Student: What are we starting from?

The target, a retron Se72 family effector protein from Betaproteobacteria: MAEVLTGRSVGVIRCYYPLKGYGFIRRLKGKDVFFYRSDASGEEMLFDGAQVSFILQEENKGPRAFEIERIG

The starting nanobody: QVQLQESGGGLVQPGGSLRLSCAASGRLSSDYVMSWFRQAPGKEREFVAVARWIDGTIFYADSVQGRFTVSRDDAKNTVYLQMNSLKPEDTAVYYCAIDQSLTSSSPEDYWGQGTQVTVSA

In silico complex, binder last:
Amino acid sequence: MAEVLTGRSVGVIRCYYPLKGYGFIRRLKGKDVFFYRSDASGEEMLFDGAQVSFILQEENKGPRAFEIERIG
Amino acid sequence: QVQLQESGGGLVQPGGSLRLSCAASGRLSSDYVMSWFRQAPGKEREFVAVARWIDGTIFYADSVQGRFTVSRDDAKNTVYLQMNSLKPEDTAVYYCAIDQSLTSSSPEDYWGQGTQVTVSA
Repeated sequence: MAEVLTGRSVGVIRCYYPLKGYGFIRRLKGKDVFFYRSDASGEEMLFDGAQVSFILQEENKGPRAFEIERIG
Repeated sequence: QVQLQESGGGLVQPGGSLRLSCAASGRLSSDYVMSWFRQAPGKEREFVAVARWIDGTIFYADSVQGRFTVSRDDAKNTVYLQMNSLKPEDTAVYYCAIDQSLTSSSPEDYWGQGTQVTVSA
């Protein structure tokens, strides 16, 4: 619902690998969404279970999140 | 406890293909994530590709999209990087890495020693 109104998707951080600089976001439906650390507003929010909103890009490259922000 | 061995590198002409292998020894969780990185002389290590096999999520760096493909052979505990349409800028040492559901892991524990890929006329 909030996703439709803002053009943003929502999900939960599943995992983040700080030594490699990437992680995955779990959605209610669909594959996990890849993200680079550089597309998140801060590293402190990249913990397992954190709720986030993001811009989803799904093209040929696989699903990727941009402009990741914590919800709440 | 997981050890990785890369192989399949070599010298190839521009436009050629190579398939890199990464054989894992030890036990992998069902939700492991496999990635490939590469490092050219004098440059920082750079992300190439990642796969989360449990749900089939795969993502490629822009520089390799459409040319490189990741896959695995469940029976051999081996993951692959198929590299097509190779260019001189793909010249690098290629590393595979595996991460499991753990919150963190040492890169030295889950990286191979690398395999050299050289693309030159």

Tutor: Every structure and binding verdict here comes from computation, not experiment. Numbering runs sequentially along each chain. The binder's Val33, Val50 and Phe59 cover an aromatic patch on the target's strands: Tyr17, Tyr22, Phe24, Phe34 and Tyr36. Around it, binder Arg52, Asp62 and Asp99 form salt bridges with target loop residues Asp32, Lys61 and Lys20, respectively.

Student: The first mutant is Val50→Met + Thr103→Phe + Pro107→Arg. Val50 in CDR2 rests against target Tyr22, Phe24 and Phe34; the two CDR3 residues have no steady contact. Is predicted binding unchanged?

Tutor: Yes, it is predicted to be about the same, so the start remains the parent sequence. Met50 meets the same three rings, suggesting room for a flexible hydrophobic side chain.

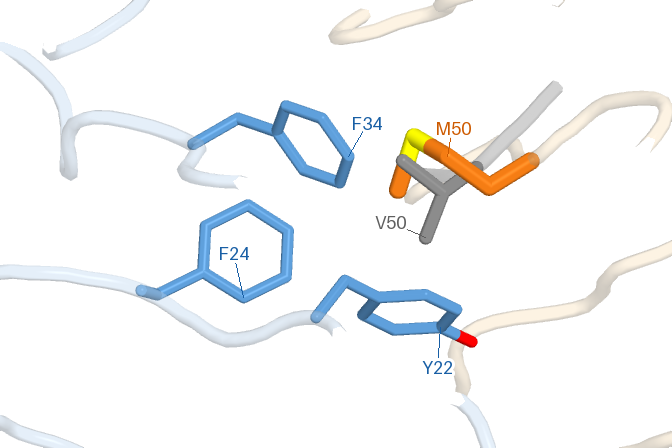
Val50→Met, with the old side chain gray, the new one orange, and target Tyr22, Phe24 and Phe34 blue. The close-ups each come from a single predicted structure, whose polar contacts are dashed; the text counts only contacts that most of the models share.

Student: In CDR2, Asp55 hydrogen-bonds to target Asp32's backbone, and Phe59 lies against target Phe34, Tyr36, Lys61, Gly62 and Arg64. Does Val50→Ile + Asp55→Tyr + Phe59→Ile reduce predicted affinity?

Tutor: Yes, predicted affinity falls sharply, and no reliable pose emerges. Losing Phe59's broad ring is a plausible cause, though not an isolated one.

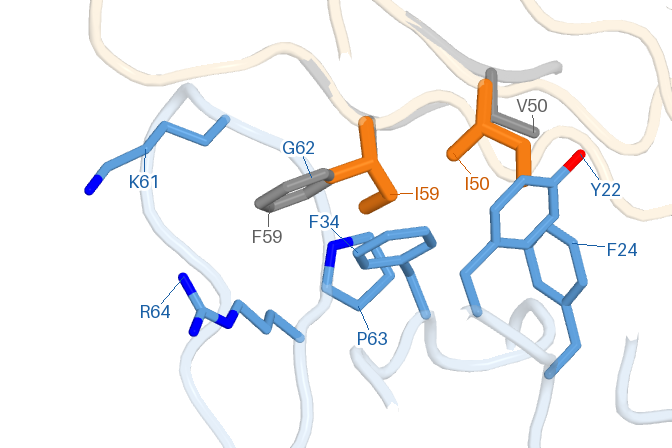
Phe59→Ile + Val50→Ile laid onto the earlier pose, near target Tyr22, Phe34 and Arg64.

Student: Would Val50→Gly + Thr103→His be worth keeping, given Val50's three aromatic partners?

Tutor: No, modelled binding declines and the pose is uncertain. Glycine probably leaves a hollow over those rings.

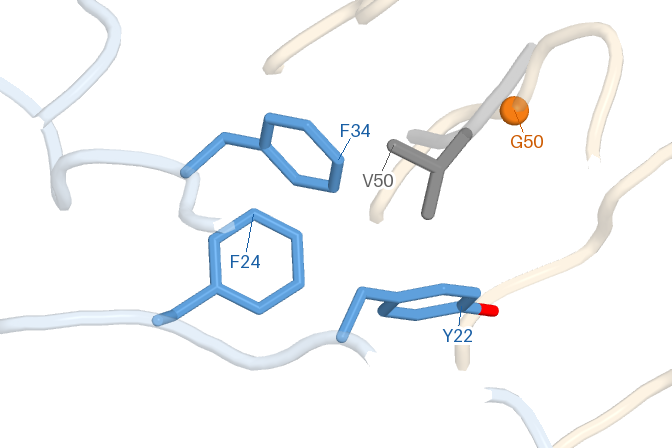
Val50→Gly beside target Tyr22, Phe24 and Phe34.

Student: Binder Asp55 sits close to target Asp32, while Ser101 in CDR3 has no steady partner. Does Asp55→Gly + Ser101→Arg compromise predicted binding?

Tutor: No, it is a predicted improvement and becomes the parent sequence. Gly55 bonds to target Asp32 backbone to backbone, and Arg101 grazes target Tyr16. Relief of repulsion between the aspartates could help, but so could the arginine.

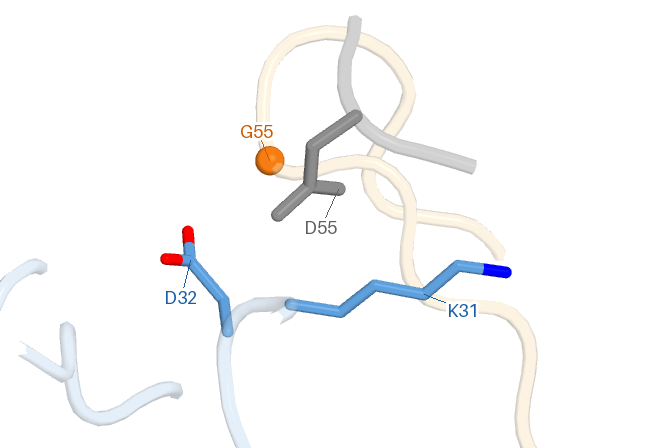
Asp55→Gly beside target Lys31 and Asp32.

Student: Next is Arg52→Gln + Thr57→Tyr + Arg101→Gln. In CDR2, Arg52 pairs with target Asp32, Thr57 bonds to that residue's backbone, and both touch target Phe24. Does modelled binding stay level?

Tutor: No, modelled binding drops steeply, with no dependable pose. Glutamine cannot keep the salt bridge, and tyrosine may be too bulky at 57.

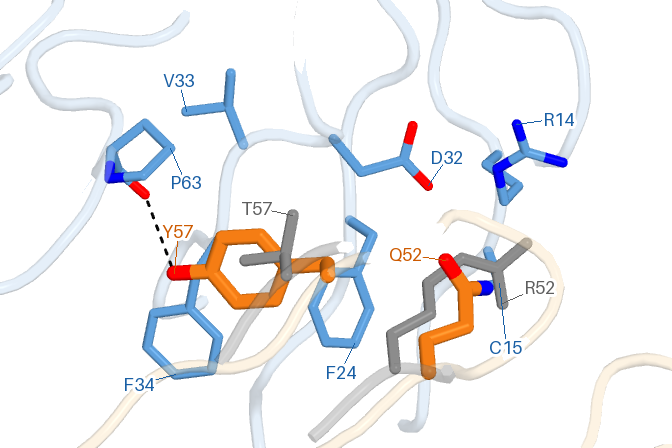
Thr57→Tyr + Arg52→Gln near target Phe24, Asp32 and Pro63.

Student: Ser35 in CDR1 hydrogen-bonds to target Tyr22, while Arg52 and Gly55 hold target Asp32. Does Ser35→Lys + Arg52→Val + Gly55→Lys lower expected affinity?

Tutor: Yes, expected affinity is far lower, and the binder cannot be placed confidently. Removing Arg52 is again a suspect, as is crowding from Lys35.

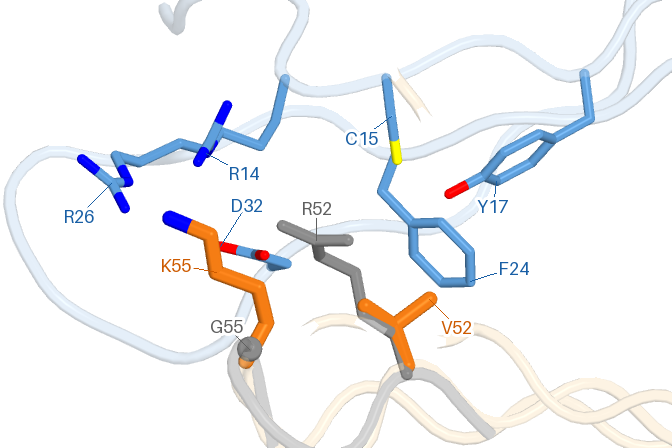
Arg52→Val + Gly55→Lys laid onto the earlier pose, near target Phe24 and Asp32.

Student: Val33 in CDR1 touches target Tyr17, Tyr22 and Phe24. In CDR3, Pro107 now touches that same Tyr17, and Ser105 has no steady contact. Is Val33→Asn + Ser105→Lys + Pro107→Ser worth adopting?

Tutor: Yes, predicted binding improves, and all three carry forward. Asn33 stays against target Tyr22 and Phe24 and hydrogen-bonds to the tyrosine, while binder Ser35 loses its bond there. Binder Arg101 bonds to target Arg14's backbone. Asparagine may suit the tyrosine's hydroxyl, but the credit cannot be divided.

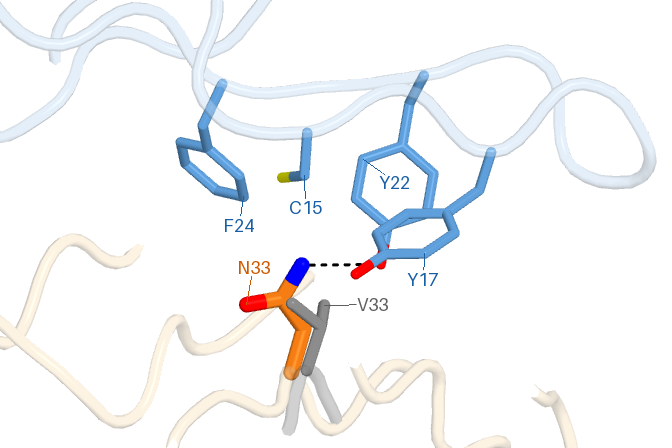
Val33→Asn among target Tyr17, Tyr22 and Phe24.

Student: Binder Gly56 only brushes target Lys31, while Arg52 and Thr57 grip target Asp32. Does Arg52→Tyr + Gly56→Glu + Thr57→Tyr compromise computed binding?

Tutor: Yes, computed binding suffers badly. Tyr52 offers target Asp32 a hydrogen bond in place of the salt bridge, Tyr57 loses the backbone bond, and Glu56 finds no steady partner. Aromatic bulk seems a poor substitute for that polar network.

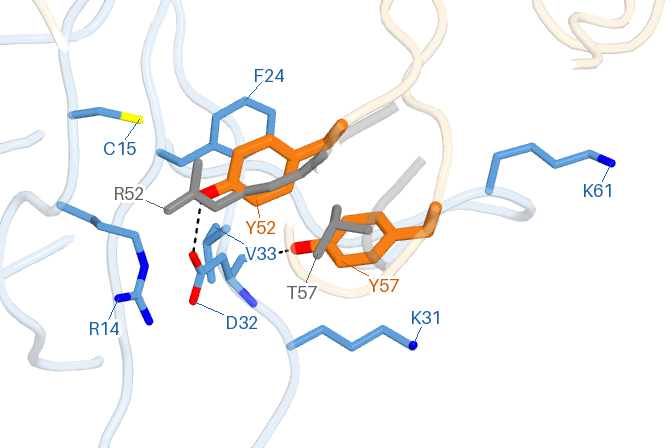
Arg52→Tyr + Thr57→Tyr near target Phe24, Lys31 and Asp32.

Student: Binder Asn33 bonds to target Tyr22, Gly55 now skims target Lys31, and Thr57 touches target Phe24 and Pro63. Does Asn33→Ile + Gly55→Asp + Thr57→Ser leave predicted binding unchanged?

Tutor: No, predicted binding goes down. Asp55 and Ser57 both bond to target Asp32's backbone, but Ile33 cannot hydrogen-bond to target Tyr22, and Ser57 misses target Pro63. Either loss could matter.

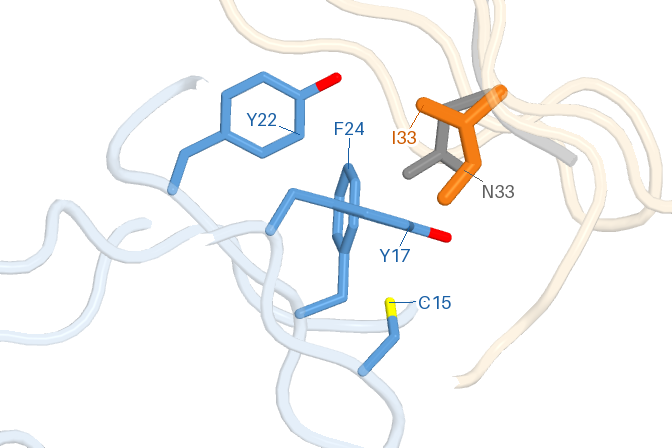
Asn33→Ile among target Tyr17, Tyr22 and Phe24.

Student: Then comes Gly55→Asp + Asp109→Ser + Tyr110→Lys. In CDR3, Asp109 forms a salt bridge with target Lys20, and Tyr110 has no steady contact. Does this reduce modelled affinity?

Tutor: No, it raises modelled affinity and becomes the parent sequence. Asp55 regains its bond to target Asp32's backbone despite the like charges, Ser109 grazes target Tyr17 and Lys20, and Lys110 has no steady partner. These contacts don't clearly explain the gain, and they caution against crediting the earlier one to removing Asp55.

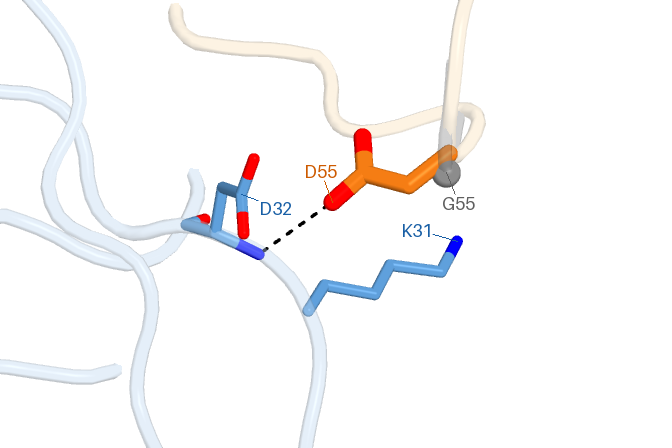
Gly55→Asp beside target Lys31 and Asp32.

Student: Binder Phe59 spans target Phe34, Tyr36 and Lys61 through Arg64. Asp99 in CDR3 pairs with target Lys20 and hydrogen-bonds to target Tyr22. Would Phe59→Ala + Asp99→Gly be worth keeping?

Tutor: No, predicted binding declines greatly, leaving no trustworthy pose. Two likely anchors vanish together, so their separate costs are unknown.

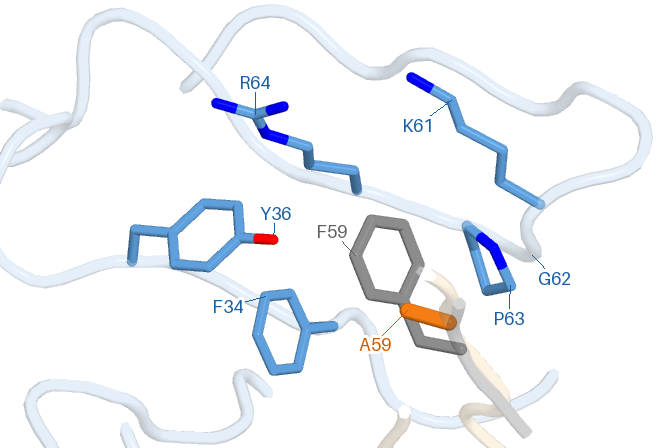
Phe59→Ala laid onto the earlier pose, near target Phe34, Tyr36 and Arg64.

Student: Binder Ile58 lightly touches the target's Lys61 loop, Asp99 holds target Lys20, and Arg101 now pairs with target Asp48. Does Ile58→Ser + Asp99→Glu + Arg101→Asp compromise expected binding?

Tutor: Yes, expected binding is much weaker. Glu99 keeps the salt bridge and hydrogen bond, but Asp101 loses target Asp48, and binder Asn33 leaves target Tyr22 and Phe24. Charge reversal may hurt, or the longer glutamate may displace its neighbors.

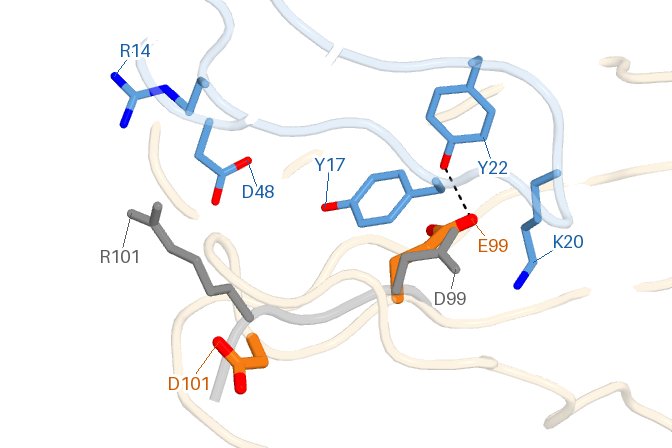
Asp99→Glu + Arg101→Asp near target Lys20, Tyr22 and Asp48.

Student: Gly56→Arg + Asp99→Ile + Ser107→Gly changes that same partner of target Lys20, plus two residues that brush target Lys31 and Tyr17. Does computed binding hold steady?

Tutor: No, computed binding falls a long way, and the pose is unresolved. Isoleucine cannot pair with lysine, which probably contributes.

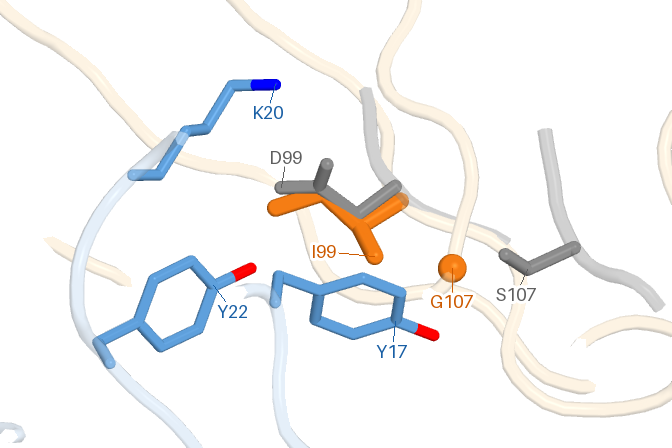
Asp99→Ile + Ser107→Gly laid onto the earlier pose, near target Tyr17, Lys20 and Tyr22.

Student: Binder Thr57 and Phe59 both lean on target Pro63 and the aromatic patch. Does Gly56→Ser + Thr57→Ser + Phe59→Arg reduce predicted affinity?

Tutor: Yes, a large loss is predicted, without a convincing pose. Arg59 would bring positive charge near target Lys61 and Arg64, a likely mismatch.

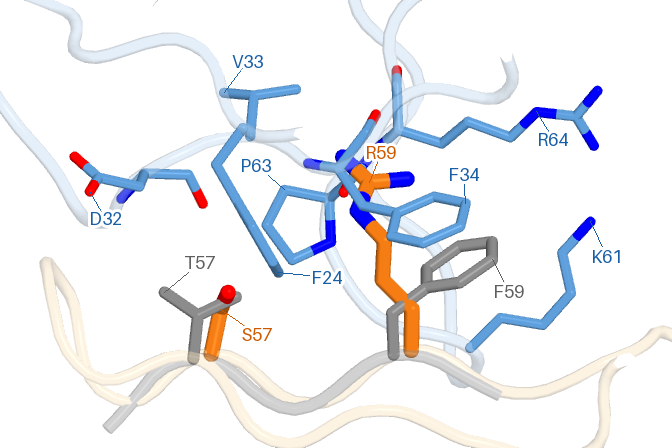
Phe59→Arg + Thr57→Ser laid onto the earlier pose, near target Phe34, Lys61, Pro63 and Arg64.

Student: Binder Ile58 and Ala97 just reach target Lys61 and Lys20, respectively, while Arg101 pairs with target Asp48. Is Ile58→Tyr + Ala97→Glu + Arg101→Val worth adopting?

Tutor: No, modelled binding is far poorer and the placement is uncertain. Losing the salt bridge may hurt, as may the added bulk at 58 and 97.

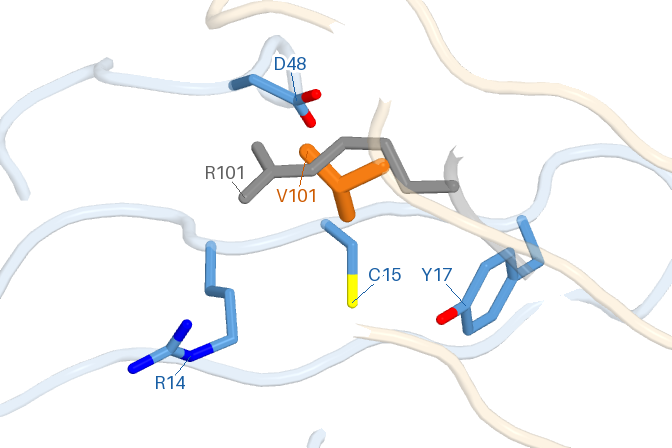
Arg101→Val near target Arg14, Tyr17 and Asp48.

Student: Binder Asn33 and Val50 share target Tyr22 and Phe24, and Ile54 skims target Arg26 and Asp32. Does Asn33→Tyr + Val50→Leu + Ile54→Leu compromise predicted binding?

Tutor: Yes, severely, and the prediction settles on no clear pose. Larger side chains may overcrowd the rings, though the tolerated Met50 suggests size at 50 is not the whole story.

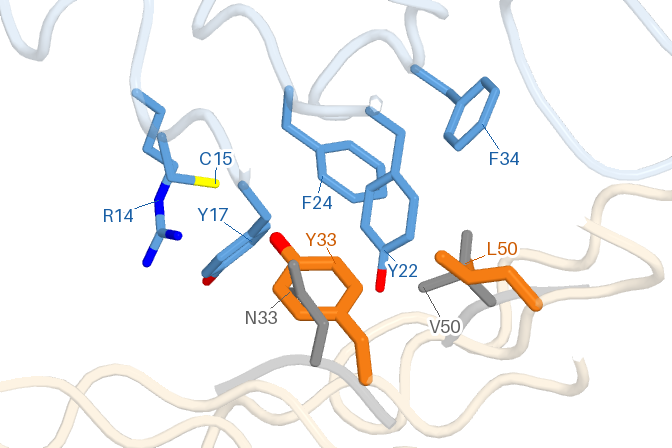
Asn33→Tyr + Val50→Leu near target Tyr22, Phe24 and Phe34.

Student: Asn33→Pro + Arg101→Ser + Ser107→Pro replaces partners of target Tyr22, Asp48 and, faintly, Tyr17. Is expected binding unchanged?

Tutor: No, expected binding drops sharply. Pro33 touches target Tyr17 and Phe24, and Pro107 meets target Pro18. The hydrogen bond from 33 and salt bridge from 101 are gone, which plausibly outweighs that packing.

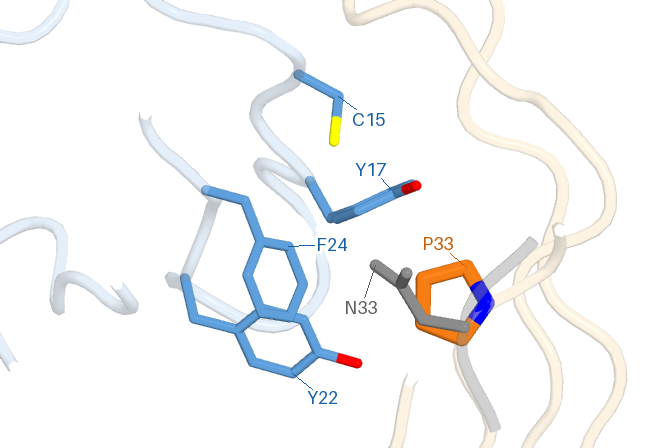
Asn33→Pro among target Tyr17, Tyr22 and Phe24.

Student: Phe59→Tyr + Ser107→Ala alters the ring beside target Phe34 and Arg64, and the light contact with target Tyr17. Does it reduce computed affinity?

Tutor: No, computed affinity stays about level, and the parent sequence stands. Tyr59 keeps the ring's contacts and adds a hydrogen bond to target Arg64, while Ala107 still grazes target Tyr17. The ring appears to matter more than the hydroxyl.

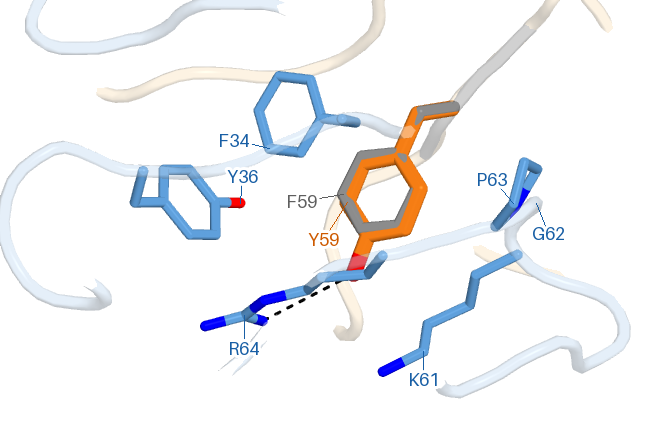
Phe59→Tyr near target Phe34, Tyr36 and Arg64.

Student: Which design comes out best overall?

Tutor: The one carrying Val33→Asn + Ser101→Arg + Ser105→Lys + Pro107→Ser + Asp109→Ser + Tyr110→Lys, with Asp55 restored. It is predicted to bind far better than the start, with a confidently modelled interface.

Its sequence: QVQLQESGGGLVQPGGSLRLSCAASGRLSSDYNMSWFRQAPGKEREFVAVARWIDGTIFYADSVQGRFTVSRDDAKNTVYLQMNSLKPEDTAVYYCAIDQRLTSKSSESKWGQGTQVTVSA

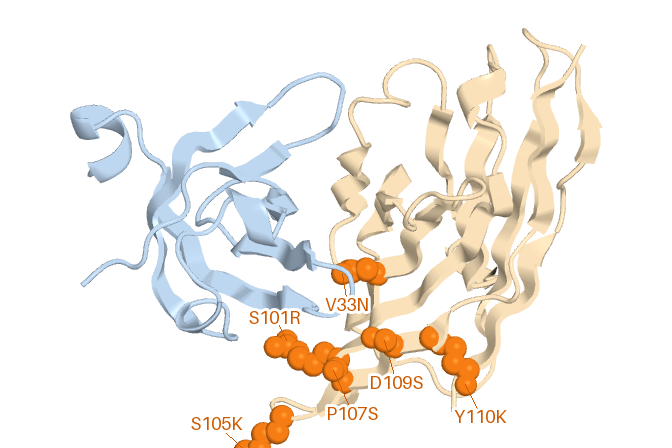
The final complex, with the target pale blue, the binder pale orange, and side chains that differ from the start as orange spheres.

Student: So what does this target want from a binder?

Tutor: The predictions favor a snug cover for its aromatic patch. On the binder, that means phenylalanine or tyrosine at 59, valine or methionine at 50, and asparagine at 33 to hydrogen-bond with target Tyr22, supported by framework Phe47.

Around the patch they favor complementary charges: binder Arg52, Asp62, Asp99 and Arg101 facing target Asp32, Lys61, Lys20 and Asp48, respectively. Binder Thr57 adds a compact hydrogen bond to the target's backbone, and position 55 accepts glycine or aspartate.

They disfavor removing the ring at 59, replacing Arg52, Asp99 or Arg101, emptying position 50, or putting tyrosine at 33 or 57. Because the mutations come in groups, each of these single-position preferences remains an inference.